Reading a minibinder's interface with ribosomal protein uL13

The target is an archaeal uL13, a protein of the large ribosomal subunit. The site is a surface of helices and loops where hydrophobic side chains lie among many arginines and lysines. The binder is an 88-residue miniprotein with three helices. No experiments stand behind what follows: the structures and the effects on binding are all computational predictions.

Target sequence: MIIIDATDLIAGRLASWVAKLALEGETIRIVNAEKTVISGRRNSTIKEFVKRINRGNALAGPFHPKRADRILKRIIRGMIPYKKERGAKAFKRIKTYLGVPSELKDKAKTIKEFQLNNSNIQRYITLQDLSRQLGGRA

Starting binder: DEELLNGDIEEIKRRKKRYRAEFERYAAAYRRTGDEEILREARKYFNAFASLAFEVALAYGDEPSEEMQELIKELEELAEEMKRVLAQ

Computed backbone of the complex, before any changes:
């Protein structure tokens, strides 16, 4: 079992790495999912898609996750062949959390290579910020 | 592992094509009939397409490729059609 503190980690790098580990059979727990970061470019792309969706979906319920932990899990799912059995099993090995659940306290480790301060990203938001933009409560 | 990740792109393309085709079929049928059950199916497939598009944007939105631009154009077309369906 690998327990990761997502604070200030770049969502795409974390998600790609987590997807590979889960496909190899690892059990993964990600805490502080709301503190994961995405680039301003990715945020802009997401905003454009949401804008179009809302124009056509005025009477439908939500089609996308609004909670930050569910958003992170959806990013990871996009990197796994989820529709295939091997991918579906790998996806079930991954859990994401808002904050730190009591049973995982003091067990999570960061990944320095994926931290925002080790990148050339100049503009960013957290998944908490994205969650608020999507109408979520974080 | 790379083979599985590359296979996702083709699965995404197949799902996208199917959801669009089903949406257009039910939207046309609703325009002919006014049947609320058919409208419910049209909304189902619009939402499936939109959810898939959103997932692609979440996973790959850093790289606004030609495929990403085409996906947003398709979403725009379907959203306008759904809006027209709801207006009748």
């Amino acid at each position: 079992m690998i327990i990761i503190d997502a604070t200030d980690l770049i969502a795409g790098r974390l998600a790609s790495w987590v997807a590979k580990l889960a496909l190899e059979g690892e059990t993964i727990r990600i805490v502080n999912a709301e503190k994961t970061v995405i680039s301003g470019r990715r945020n802009s792309t997401i905003k454009e898609f949401v804008k179009r969706i809302n124009r056509g979906n005025a009477l439908a319920g939500p089609f996308h996750p609004k909670r930050a932990d569910r958003i992170l899990k959806r990013i990871i799912r996009g990197m796994i062949p989820y529709k295939k059995e091997r991918g579906a099993k790998a996806f079930k090995r991954i859990k994401t959390y808002l904050g730190v659940p009591s049973e995982l306290k003091d067990k999570a480790k960061t990944i320095k290579e994926f931290q925002l301060n080790n990148s050339n990203i100049q503009r960013y938001i957290t998944l908490q910020d994205l969650s608020r933009q999507l109408g979520g409560r974080a | 592992d790379e083979e599985l990740l590359n296979g996702d792109i083709e699965e995404i393309k197949r799902r996208k094509k199917r959801y669009r085709a089903e949406f257009e079929r039910y939207a046309a049928a609703y325009r002919r009939t006014g049947d609320e059950e058919i409208l419910r199916e049209a909304r189902k497939y619009f939402n499936a397409f939109a959810s898939l598009a959103f997932e692609v944007a979440l996973a790959y939105g850093d790289e606004p490729s030609e495929e990403m631009q085409e996906l947003i154009k398709e979403l725009e077309e379907l959203a306008e059609e759904m809006k027209r369906v709801l207006a009748q």

At the start, the binder's second helix lays F54 and L58 against target residues including I46, V50, F63 and I75. Its first helix sits near the target's P81 and R86, and its third runs past F49 and R52. Each round mutates the best design so far and is compared with it.

Round 1 changes G to K at position 7, in the first helix, and the design ranks lower. The glycine has no steady contact with the target, and with lysine the model cannot place the binder reliably. Added positive charge may be unwelcome beside so basic a surface, but no lost contact explains the result.

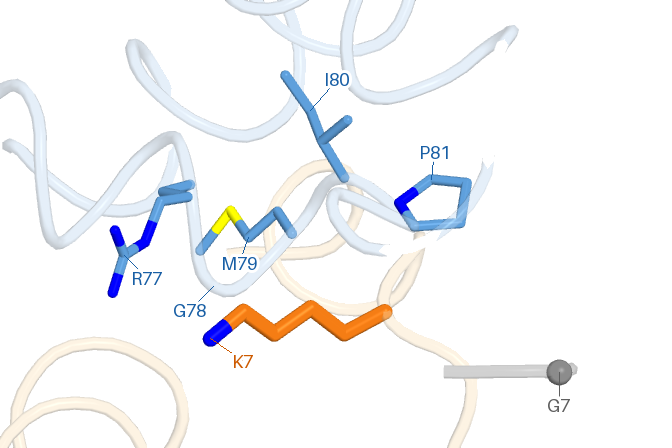
G to K at position 7, laid onto the earlier pose near target residues R77 to P81, with the old side chain gray, the new one orange and the target's residues blue. In every panel, a dashed line is a polar contact in that particular model; a bond that most other predictions lack is treated as absent in the text.

Round 2 tries A to V at position 50, in the second helix. The modelled interface deteriorates sharply. The alanine rests against the target's I53, while the valine variant has no dependable pose. Valine is bulkier and less suited to a helix, and either property could matter.

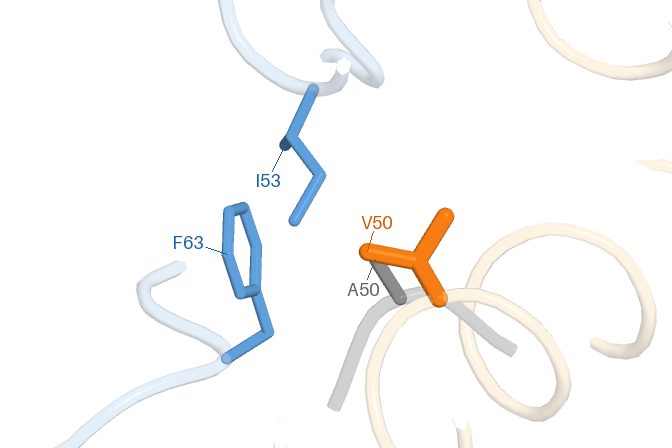
A to V at position 50, with target residues I53 and F63.

In round 3, L to E at position 4 ranks lower. This first-helix leucine lies against the target's P81 and R86, and the binder's placement becomes uncertain without it. Glutamate could in principle pair with the arginine, but in this arrangement the hydrophobic contact seems to be worth more.

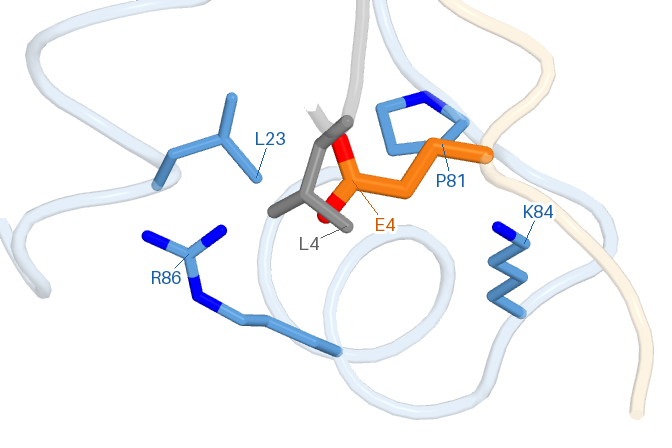
L to E at position 4, laid onto the earlier pose, with target residues L23, P81, K84 and R86.

Round 4 changes E to M at position 76, in the third helix, and the variant is predicted to bind much more weakly. The glutamate forms a salt bridge with the target's R52, which methionine cannot do. No convincing pose emerges, suggesting that the starting arrangement relies on that charge pair.

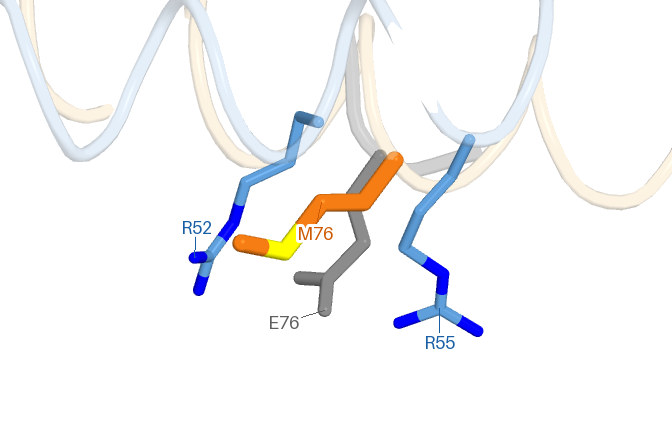
E to M at position 76, laid onto the earlier pose, with target residues R52 and R55.

Y to F at position 60, in round 5, is predicted to be very damaging. The tyrosine, at the end of the second helix, hydrogen-bonds to the backbone of the target's G78. Phenylalanine lacks only the hydroxyl, yet the binder no longer docks convincingly, so that polar group probably matters.

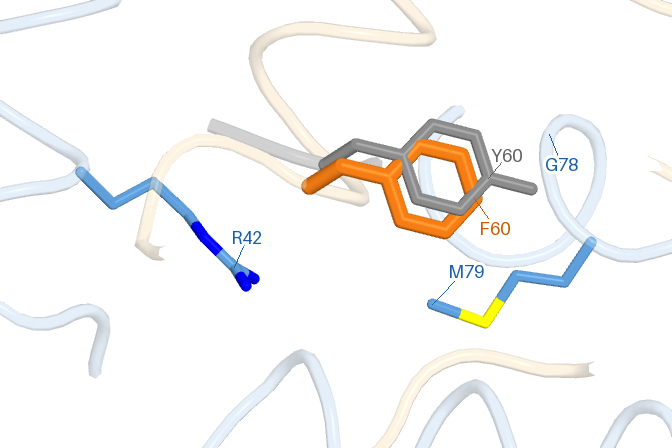
Y to F at position 60, with target residues R42, G78 and M79.

Round 6 combines E to Y at position 11, L to F at position 58 and E to Q at position 76, one in each helix. The design ranks far lower. Beforehand, the binder's E11 touches the target's K83, its L58 fits against I46, R74 and I75, and its E76 pairs with R52. The variant has no reliable pose. Crowding at 58 and loss of the salt bridge are both plausible causes, but they cannot be separated.

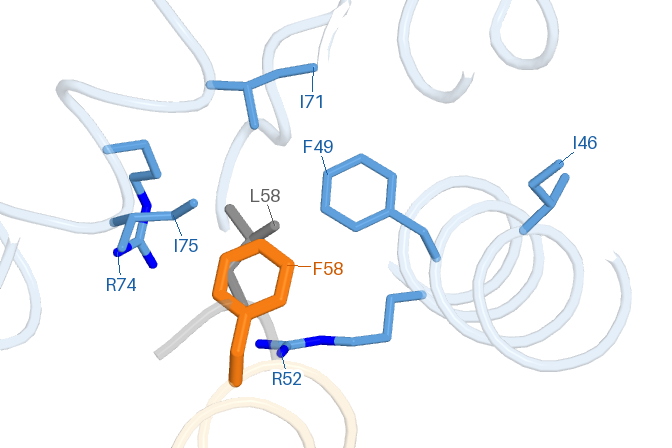
L to F at position 58, with target residues including I46, I71, R74 and I75.

Round 7 changes E to Y at position 80, in the third helix, and the modelled interface improves. The glutamate's salt bridge to the target's R55 gives way to a ring lying against F49, R52 and I53. Tyrosine likely suits this spot because it can cover both hydrophobic side chains and the hydrocarbon stem of an arginine.

The whole binder shifts as well. Its F46 leaves the target's G56 for I53 and L59, and its N47 gains a hydrogen bond to the backbone of G61. The binder's A50 and A57 lose their contacts with the target's I53 and F49, respectively. Y80 is carried forward, and with it the new pose.

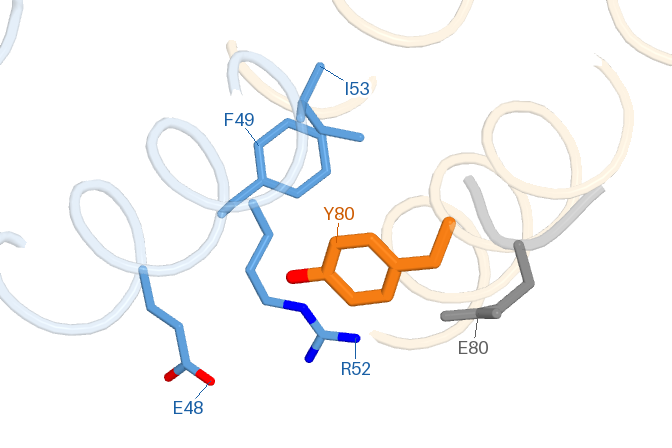
E to Y at position 80, with the old binder laid onto the new pose and target residues E48, F49, R52 and I53.

In round 8, F to Y at position 54 ranks far lower. This second-helix phenylalanine nestles among the target's I46, V50, F63, H64, P65 and L134. With tyrosine, the model finds no trustworthy placement. The mostly nonpolar pocket probably has no room or no partner for a hydroxyl.

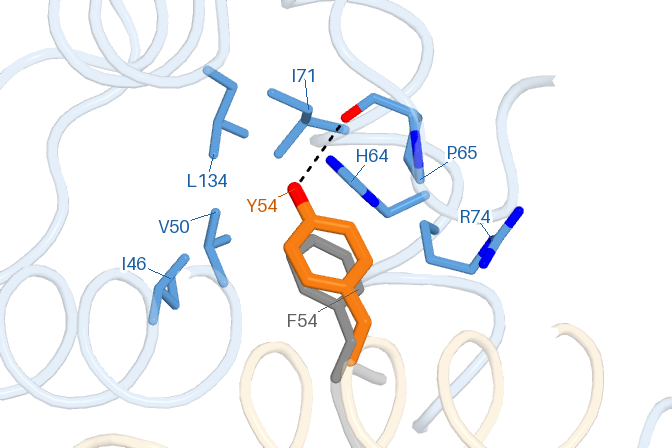
F to Y at position 54, with target residues including I46, V50, H64, P65 and L134.

Round 9 returns to L to E at position 4, and the mutation is predicted to be advantageous. In the shifted pose the leucine only grazes the target's M79, so there is little packing to give up, and the glutamate forms a salt bridge with R86. The binder's R15 also comes near the target's R77, a like-charge pairing, but E4 is kept. The contrast with round 3 suggests that a mutation's value depends on what the old residue is doing in the current pose.

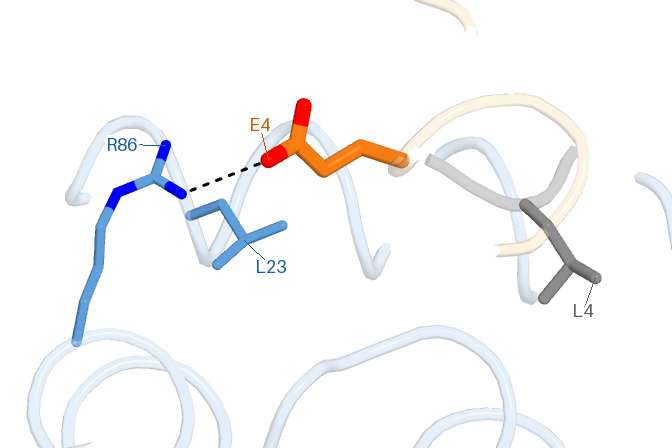
L to E at position 4, with the old binder laid onto the new pose and target residues L23 and R86.

Round 10 tests E to L at position 63, in the loop after the second helix. Predicted binding is much weaker. The glutamate's salt bridge with the target's R13 disappears, and leucine finds no lasting partner. Farther away, the binder's R43 and F46 lose contacts with the target's A58 and L59 stretch of loop. A new salt bridge from the binder's E4 to the target's K20 does not appear to compensate.

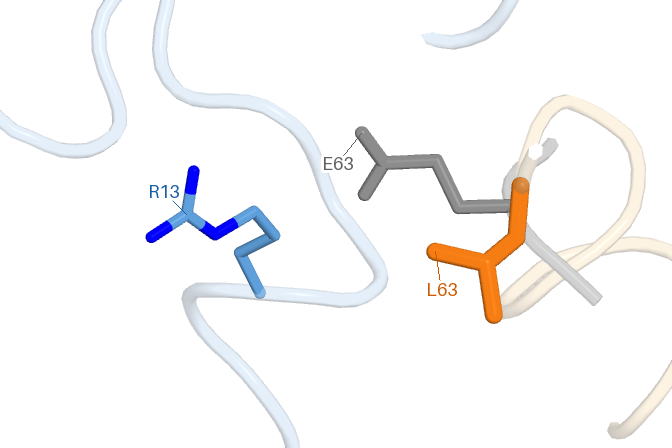
E to L at position 63, with target residue R13.

Round 11 brings together A to V at position 50, P to E at position 64 and E to M at position 76, and the modelled interface deteriorates badly. The binder's residue 50, which now touches the target's F63, adds F49 and I53 as valine. Residue 76 adds the target's T45 to its contact with F49, while loop residue 64 has no steady partner in either form. However, the pose moves, and the binder's R43 and N47 lose contacts with the target's A58, A60 and G61. Valine is a suspect after round 2, though removing a proline may also loosen the binder's loop.

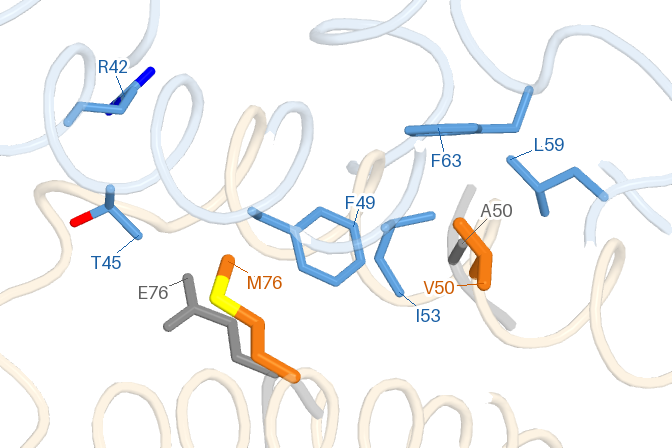
A to V at position 50 and E to M at position 76, with target residues including T45, F49, I53 and F63.

With A to N at position 59, round 12 ranks far lower. This alanine, near the end of the second helix, just brushes the target's G12, I75 and M79. The asparagine variant cannot be placed with confidence, perhaps because a larger, polar group fits poorly in a tight nonpolar space.

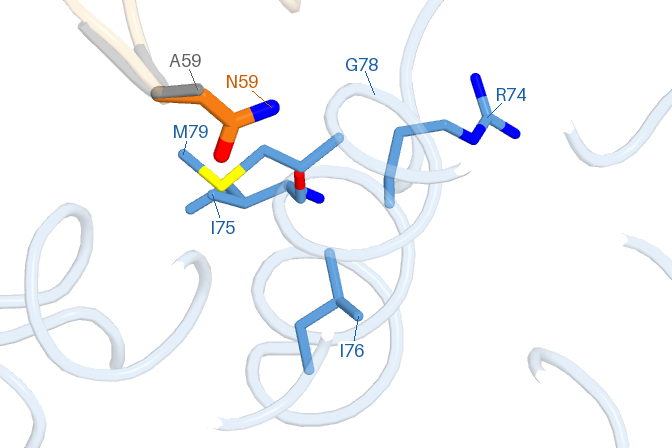
A to N at position 59, laid onto the earlier pose, with target residues including I75, G78 and M79.

Round 13 changes R to V at position 43, in the second helix, and is predicted to be highly damaging. The arginine stretches along the target's A58, L59 and A60 and hydrogen-bonds to the backbone of N57. Valine reaches only L59. The binder's F46 trades the target's A58 and L59 for A60, and its N47 loses L59. Arginine's length and hydrogen bonding seem to help hold this loop.

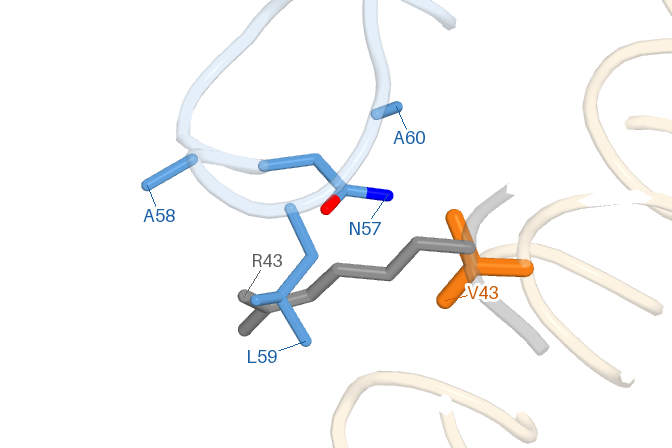
R to V at position 43, with target residues N57, A58, L59 and A60.

Round 14 makes D to A at position 8, A to L at position 57 and E to M at position 76, one per helix. The variant is predicted to bind more tightly. Where the aspartate had no steady partner, A8 settles against the target's M79, I80 and P81, and the nearby binder residue E11 gains hydrogen bonds to the backbone of Y82 and K83. L57 covers the target's T45 and I46, replacing the alanine's backbone hydrogen bond to R42, while the binder's L58 moves from I46 to I71. M76 touches the target's T45 and F49.

Better hydrophobic coverage is a reasonable explanation, though no single mutation can take the credit. Unlike in round 4, the glutamate at 76 has no salt bridge to lose. All three mutations are carried forward.

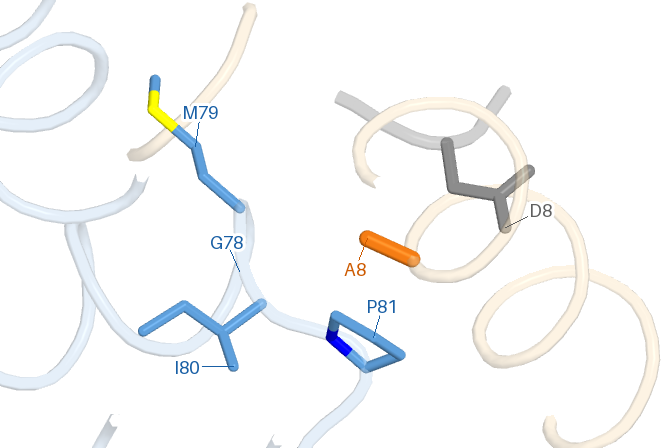
D to A at position 8, with target residues G78, M79, I80 and P81.

In round 15, F to E at position 54 makes the modelled interface far worse. The ring sits among the target's V50, F63, H64, P65 and L134, and no credible pose remains without it. Burying a charge there is likely costly. Together with round 8, this points to a pocket that prefers a wholly nonpolar occupant.

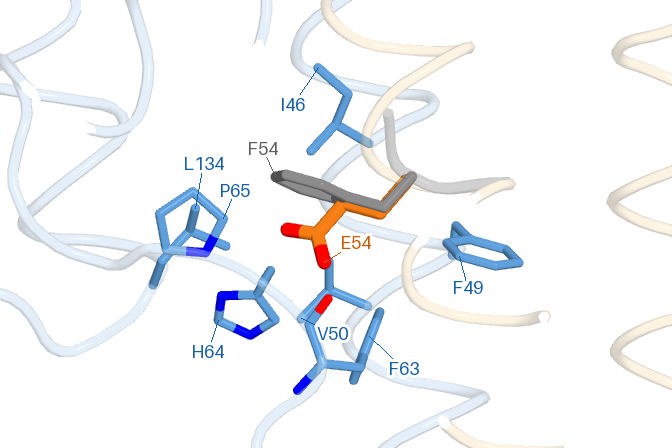
F to E at position 54, laid onto the earlier pose, with target residues including V50, F63, H64, P65 and L134.

Round 16 combines S to E at position 51, A to P at position 59 and D to M at position 62. It ranks far lower. In the second helix, E51 keeps the serine's hydrogen bond to the backbone of the target's F63 but loses the one to R74. P59 touches the target's M79 as well as I75, though proline may strain the helix. In the loop, M62 reaches the target's I10 and gives up the aspartate's hydrogen bond to S39 and contact with R42. The binder gains contacts with the target's P62, but its A8 and E11 lose some along I80 to Y82. The blame cannot be assigned to one mutation.

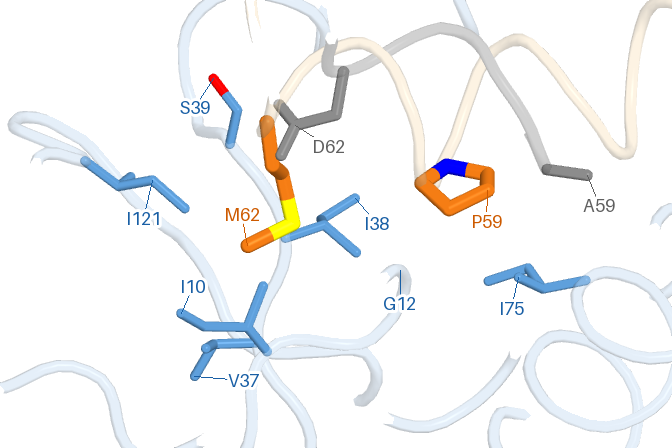
D to M at position 62 and A to P at position 59, with target residues including I10, G12, S39 and I75.

The best design overall is the one from round 14, which ranks far higher than the start and has a confidently predicted interface. It carries E4, A8, L57, M76 and Y80.

Final binder: DEEELNGAIEEIKRRKKRYRAEFERYAAAYRRTGDEEILREARKYFNAFASLAFEVLLAYGDEPSEEMQELIKELMELAYEMKRVLAQ

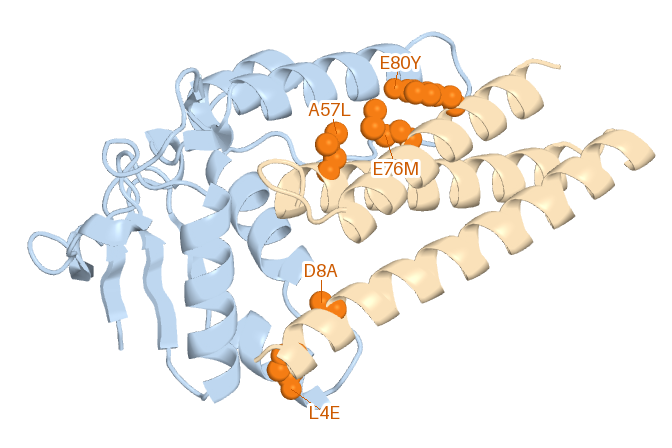
The final complex, with the target pale blue, the binder pale orange and the side chains that differ from the start as orange spheres.

For this target, the predictions favor a hydrophobic centre: phenylalanine at binder position 54 in the pocket by the target's V50, F63 and P65, leucine at 58 against I71 and I75, and small alanines at 50 and 59. They favor tyrosine at 80 over the target's F49, R52 and I53 and, as a group, alanine at 8, leucine at 57 and methionine at 76.

Around that centre, they favor polar side chains with specific partners. The binder's Y60 and R43 bond to the target's backbone at G78 and N57, while glutamates at 63 and, in the shifted pose, at 4 suit the target's R13 and R86. The changes to avoid are polar groups at 54 or 59, valine at 50, and removal of a working hydrogen bond or salt bridge without good packing to replace it.